Researcher: The target is a DUF433 domain-containing protein.

Target sequence: MSSYRDRITLEPGKRGGKPCIRGLRITVYDVLDWLASGMSTEEIIEDFPQLTSEDIQAALAYAADRERHTAWVRAA

Starting minibinder: MSEFYRRILETLPEIESYFPPTLNGVIHFEFRYKGFHANALEYKGKYYFYIDKDIGYPELAPGEFSSFDKFLKNLKKKLEILANQ

Structure prediction before any mutation:
């Protein structure tokens, strides 16, 4: 089983239908944005102590899996 | 490809489409149109639609539908509004 499926959730009515971390109001894209801005995993967890390094890894794994599926559909 | 995806795609002529993984039994279809990002969800026979950017049109507000046909009609109306931006 992919490790992200136990940590990434999707709930109608929460954050505009975006994938979130374990039902928190933190989205996968929030995590990606923080990493892209130059924050380290440790810095993110200091600011959001509810998160773990496994949560951040799960957000990345979800994003990579999503990219592989959607990129091929577009090319076709 | 599920009937949900196929019928939505028939409604969306030239767009960037994404089929994110299904999570917790929620089927997710994502697309971009005229610079807007949208999420369509199906869960337990209900359909949901969200647009990421609020541009002040009440017709673009998030929607919940118990019928695929009503959902699809609403989607078509929203696309017409976005096409006129």
């Amino acid at each position: 089983m992919s490790s992200y499926r136990d940590r990434i959730t999707l709930e109608p009515g929460k954050r505009g239908g975006k994938p979130c971390i374990r039902g928190l109001r933190i989205t996968v894209y929030d995590v990606l944005d923080w990493l892209a801005s130059g924050m380290s995993t440790e810095e993110i967890i200091e600011d959001f102590p509810q998160l773990t390094s496994e949560d951040i890894q799960a957000a990345l794994a979800y994003a990579a899996d999503r990219e592989r599926h959607t990129a091929w559909v577009r090319a076709a | 490809m599920s009937e949900f995806y196929r019928r939505i795609l028939e409604t969306l002529p030239e767009i960037e489409s994404y089929f994110p993984p299904t999570l917790n039994g929620v089927i997710h279809f994502e697309f971009r149109y005229k610079g807007f990002h949208a999420n369509a969800l199906e869960y337990k026979g209900k359909y949901y639609f969200y647009i990421d950017k609020d541009i002040g049109y009440p017709e673009l507000a998030p929607g919940e539908f118990s019928s695929f046909d009503k959902f699809l009609k609403n989607l078509k109306k929203k696309l017409e509004i976005l096409a006129n931006q």

Modeller: All structures and binding effects here come from computational prediction, not laboratory measurement.

Researcher: Does the binder gain or lose affinity with P to I at position 21 and P to E at position 58?

Modeller: It gains greatly in predicted affinity, and both substitutions carry forward. Residue 21 moves from target Y62, D65 and R66 to Y4, while 58 makes no lasting contact. Binder E16 and Y18 gain backbone hydrogen bonds to target V73 and A71, and binder S17 meets target W72. Removing proline plausibly lets these strands pair, though neither substitution is tested alone.

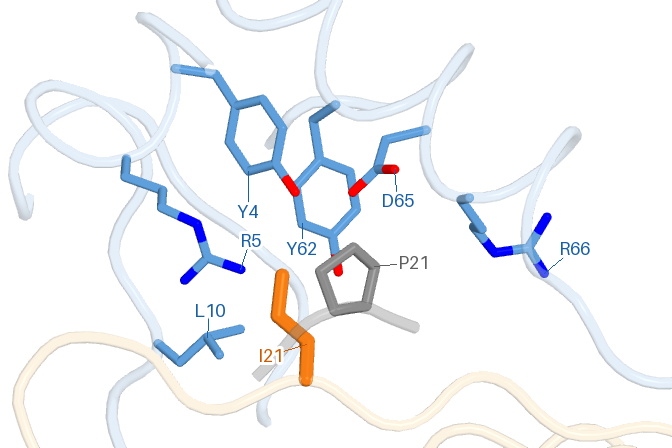
P to I at position 21, old side chain gray and new orange, with target residues including Y4, Y62 and R66 in blue. Each close-up shows one of several predicted models, with close polar atoms joined by dashes; the text follows the consensus of the predictions, so the two can differ.

Researcher: Would E to V at position 14 and Y to R at position 50 give a firmer hold?

Modeller: No, the predicted hold is far weaker, with no reliable bound arrangement. E14 only grazes the target, whereas Y50 lies against target G13, G16 and G17 and hydrogen-bonds to G13's backbone. Losing that ring is the likelier cause.

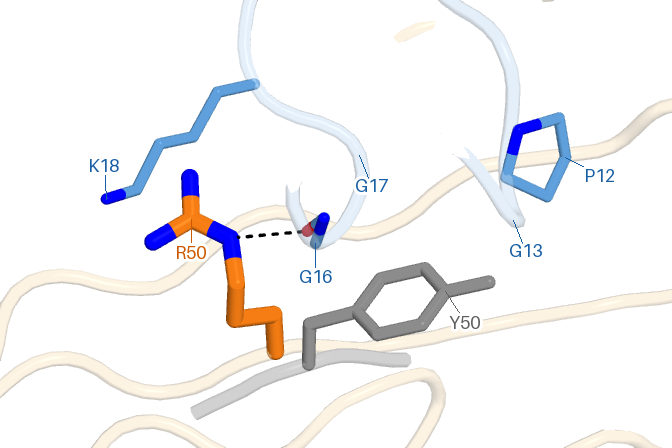
Y to R at position 50, with target G13, G16 and G17.

Researcher: Are L to I at position 60 and A to I at position 61 expected to enhance or reduce affinity?

Modeller: They are expected to enhance it, making this the best design so far. I60 now brushes target G16 and K18, residue 61 stays out of steady contact, and binder Y50 reaches target P12. These small changes don't clearly explain the gain.

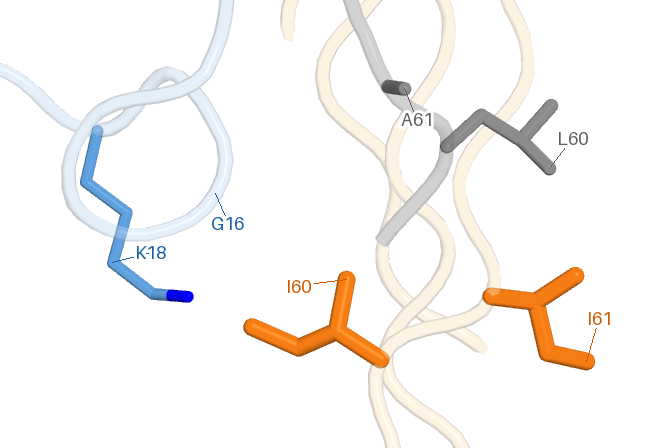
L to I at position 60 and A to I at position 61, with the old binder overlaid on the new pose, beside target G16 and K18.

Researcher: Is affinity lost with R to K at position 6, F to W at position 19 and I to L at position 60?

Modeller: Yes, predicted affinity falls. W19 keeps phenylalanine's contacts with target Y62, D65, R66 and H69, adding T70. L60 rests on target G16, and residue 6 remains unengaged. Despite new polar contacts elsewhere, binder N39 and Y50 lose their packing against target G17 and P12, respectively. No single cause stands out.

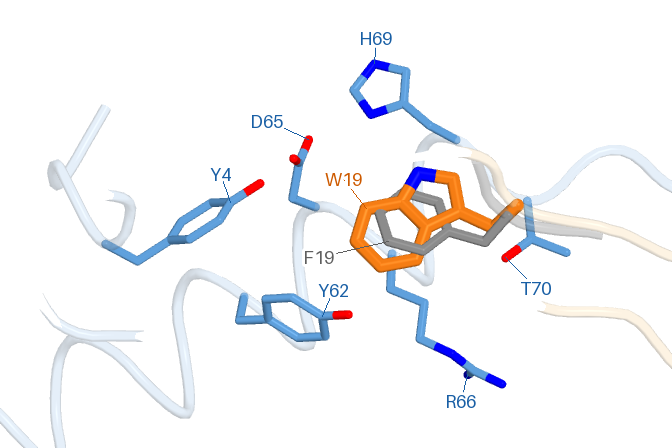
F to W at position 19, with target Y62, R66, H69 and T70.

Researcher: Are L to T at position 23 and V to Y at position 26 an upgrade over the best design so far?

Modeller: No, a large predicted downgrade. L23 nestles against target R5, I8 and L10; threonine bonds to R5's backbone but loses I8. Residue 26 extends beyond target L10 to E11 and P12, while binder L41 and Y43 lose P12, suggesting that tyrosine crowds them out.

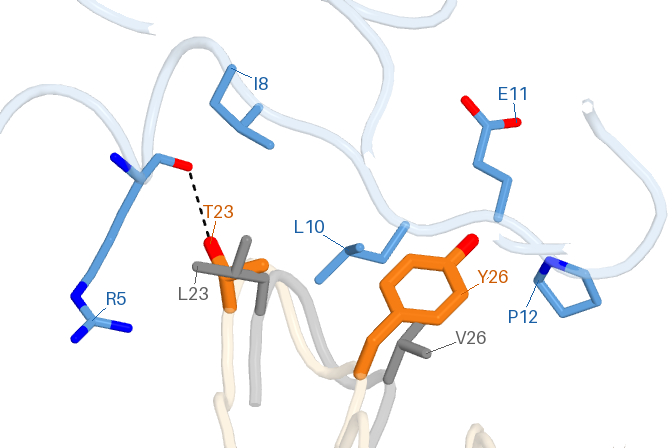
L to T at position 23 and V to Y at position 26, with target R5, I8, L10 and P12.

Researcher: Assess whether E to I at position 16, F to Q at position 19 and Y to V at position 48 damage binding.

Modeller: They do; modelled binding suffers severely, and no convincing complex forms. Beforehand, E16 pairs with target V73, F19 lies along the target helix from Y62 to H69, and Y48 covers target P12. Removing both aromatic rings may cost too much packing.

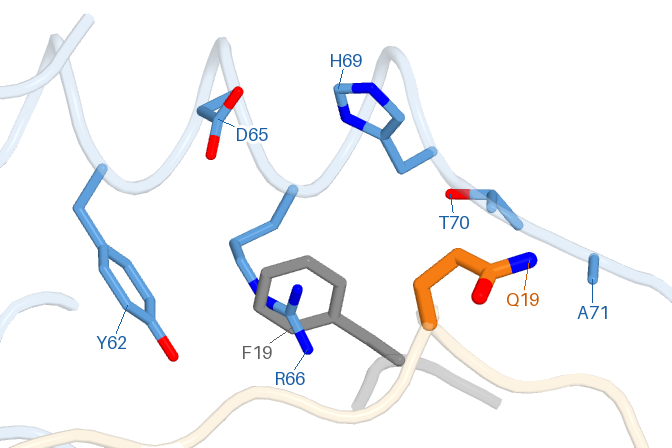
F to Q at position 19, with target Y62, D65, R66 and H69.

Researcher: Does a candidate with L to Q at position 23 and L to N at position 41 gain or lose affinity?

Modeller: It is predicted to lose heavily. Q23 trades packing against target I8 and L10 for hydrogen bonds to the R5 and I8 backbone. Residue 41 keeps target P12 but loses G17. The new bonds probably cannot replace buried hydrophobic surface.

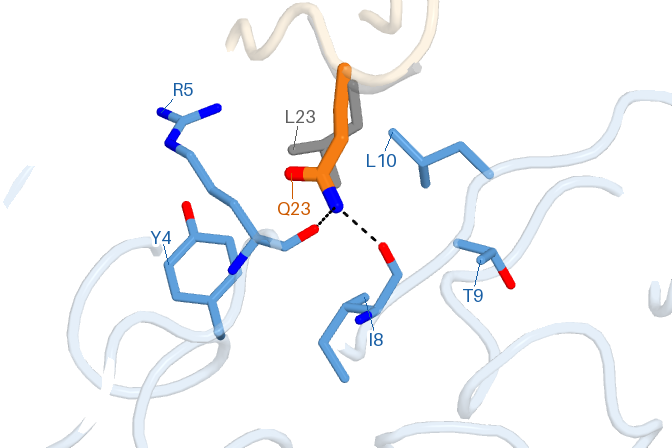
L to Q at position 23, with target R5, I8 and L10.

Researcher: Would Y to I at position 18, with L to Q at position 23, hold the target more firmly?

Modeller: No, far less firmly in the prediction. I18 preserves tyrosine's backbone bond to target A71 and its packing with A71 and V73. Q23 again swaps hydrophobic contacts for hydrogen bonds, making it the stronger suspect.

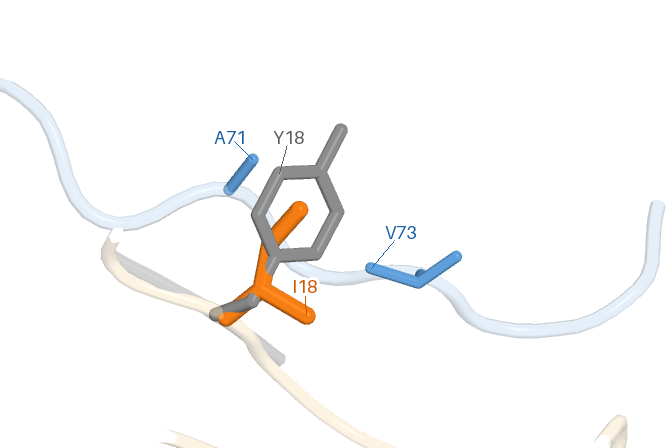
Y to I at position 18, with target A71 and V73.

Researcher: Should E to W at position 30 and Y to L at position 57 enhance or reduce affinity?

Modeller: They are expected to reduce it. W30 still touches target R66, but loses glutamate's salt bridge to it and hydrogen bond to target Y29. Residue 57 has no stable contact either way, so the lost charge probably matters.

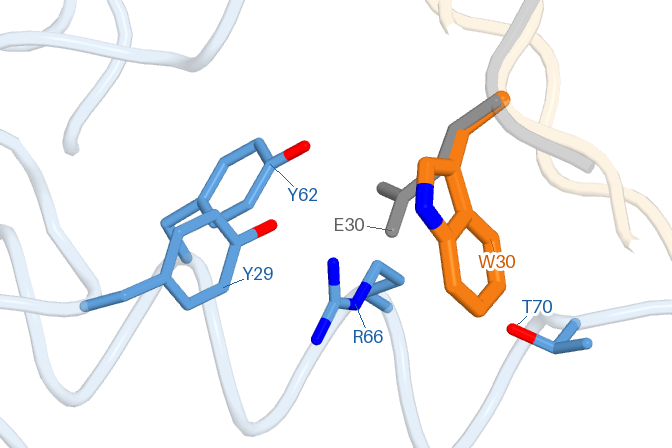
E to W at position 30, with target Y29 and R66.

Researcher: Are I to P at position 21, I to T at position 27 and F to L at position 68 an upgrade?

Modeller: No, a steep downgrade in computed binding. Residue 21 leaves target Y4 and only skims Y62, while 27 and 68 remain outside the interface. Proline lacks a backbone NH and may distort the strand, though the other substitutions could affect the binder's fold.

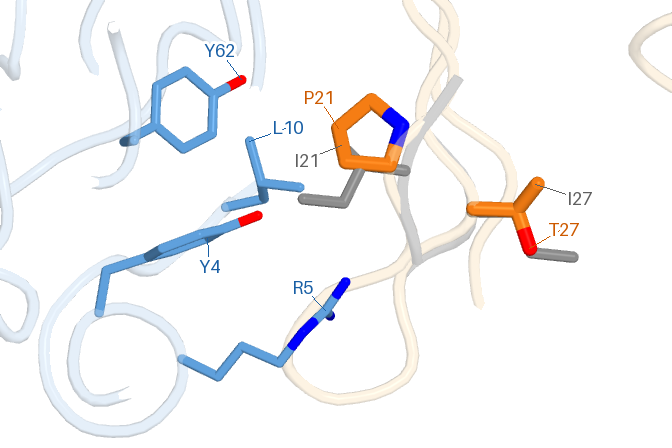
I to P at position 21 and I to T at position 27, with target Y4 and Y62.

Researcher: Assess whether H to F at position 28, F to L at position 68 and A to V at position 83 damage binding.

Modeller: They don't; predicted binding improves, and all three carry forward. F28 keeps contact with target L10 but gives up histidine's hydrogen bond to target G17. Binder I21 gains target R5, while 68 and 83 make no steady contact. A nonpolar ring may suit the target's leucine better, but its effect isn't isolated.

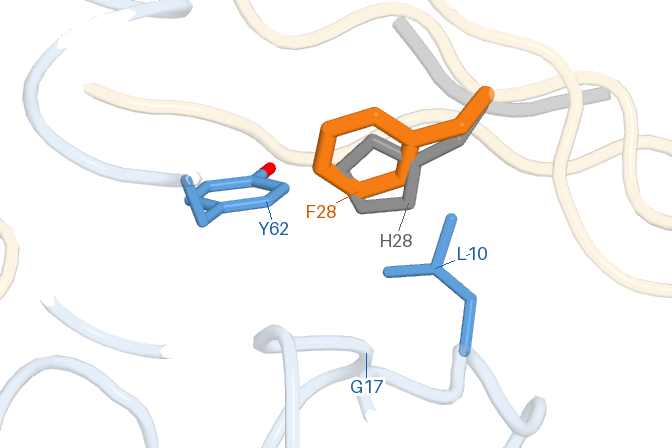
H to F at position 28, with target L10, G17 and Y62.

Researcher: Is affinity lost with S to H at position 17 and Y to L at position 50?

Modeller: Yes, predicted affinity drops sharply, and the binder's placement becomes uncertain. S17 normally meets target W72, and Y50 spans target P12, G13, G16 and G17. Leucine offers neither a flat ring nor a hydroxyl for that glycine-rich loop, though the bulkier histidine may also contribute.

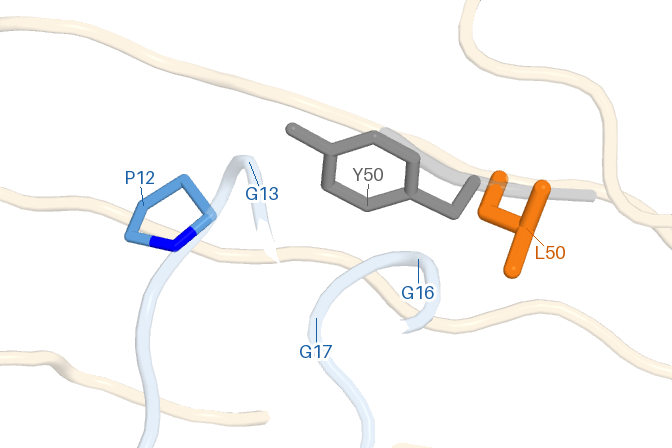
Y to L at position 50, with target P12, G13, G16 and G17.

Researcher: Do L to E at position 23 and I to F at position 55 gain or lose affinity?

Modeller: They lose a great deal of modelled affinity. E23 forms a salt bridge with target R5 but abandons I8 and L10, and binder T22 loses its backbone bond to R5. Residue 55 leaves target Y29 and hardly reaches R66. Charge seems a poor replacement for leucine's packing.

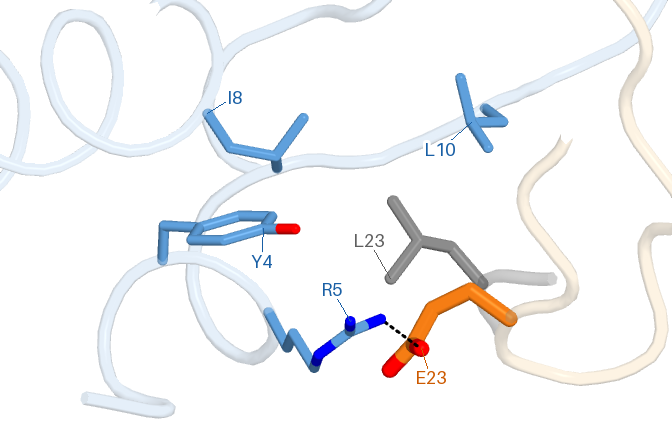
L to E at position 23, with target R5, I8 and L10.

Researcher: Would I to Q at position 21, F to S at position 28 and L to M at position 41 tighten the hold?

Modeller: No, the predicted hold is weaker. Q21 replaces packing against target Y4 and R5 with a hydrogen bond to Y4, and little S28 nearly loses target L10. M41 adds L10 to its contacts, apparently without compensating.

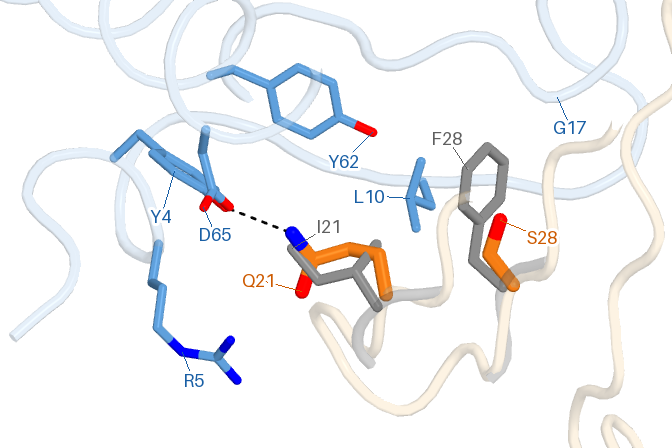
I to Q at position 21 and F to S at position 28, with target Y4, R5 and L10.

Researcher: Are I to A at position 15 and E to D at position 30 expected to enhance or reduce affinity?

Modeller: They are expected to reduce it greatly. D30 retains the salt bridge to target R66 without the packing, and residue 15 loses its faint touch on target V73. Binder E16's bond to V73 and S17's contact with target W72 also vanish, suggesting that the strand pairing frays.

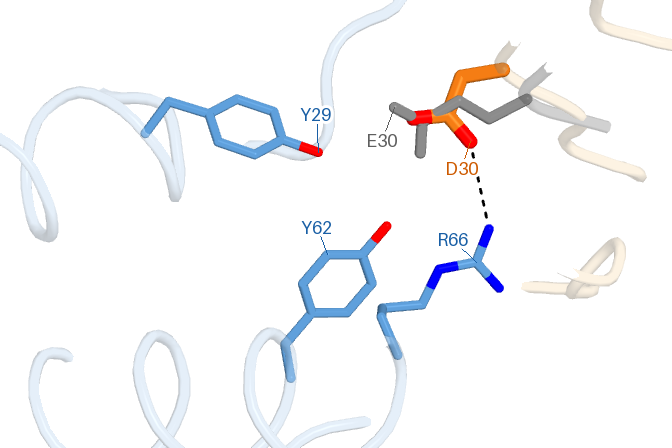
E to D at position 30, with target Y29, Y62 and R66.

Researcher: Is affinity lost with N to H at position 39 and Y to S at position 50?

Modeller: Yes, the predicted loss is large. Residue 39 exchanges its hydrogen bond to target G16 for contact with K18. S50 bonds to G16 but leaves target P12, G13 and G17, probably being too small to span the loop. Binder R32 also approaches target R66, which may repel it.

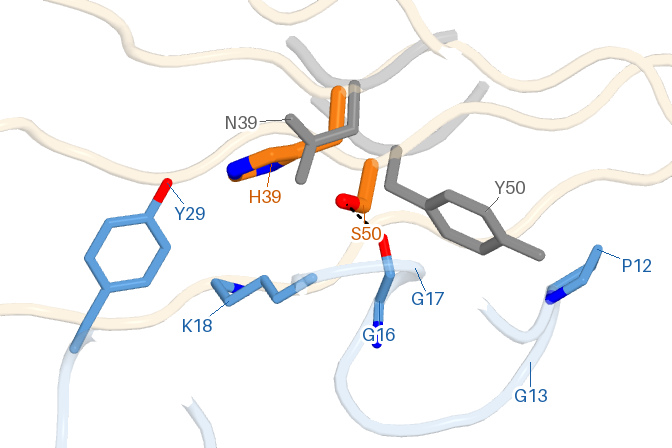
Y to S at position 50 and N to H at position 39, with target P12, G13, G16 and K18.

Researcher: Which candidate is best overall?

Modeller: The one carrying I21, F28, E58, I60, I61, L68 and V83, which is predicted to bind far better than the start.

Its sequence: MSEFYRRILETLPEIESYFPITLNGVIFFEFRYKGFHANALEYKGKYYFYIDKDIGYEEIIPGEFSSLDKFLKNLKKKLEILVNQ

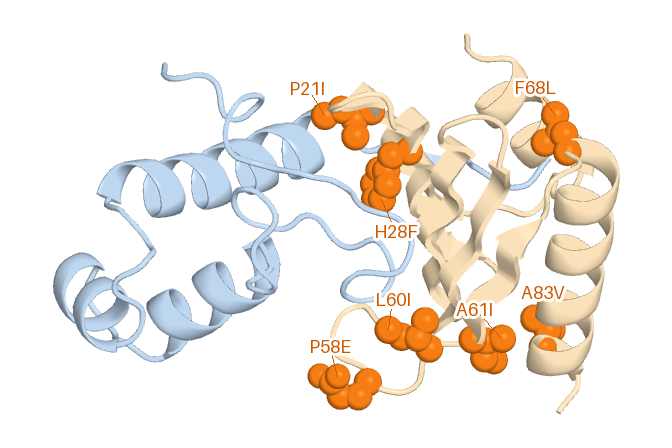
The final complex, target pale blue and binder pale orange, with side chains that differ from the start as orange spheres.

Researcher: What does this target want from a binder?

Modeller: The predictions favor a strand at binder positions 16 to 18 paired with target A71 to V73, followed by hydrophobic side chains: F19 against the target helix, I21 on target Y4 and R5, and L23 on target I8 and L10. Binder V26 and F28 also cover target L10, while binder L41, Y43 and Y48 surround target P12. Tyrosine suits position 50, facing the glycine-rich loop, and glutamate suits position 30, facing target R66.

Because the substitutions come in groups, these individual preferences are inferences. The predictions argue against proline at 21, polar residues at 23, replacing tyrosine at 50, and trading hydrophobic packing for extra hydrogen bonds or salt bridges.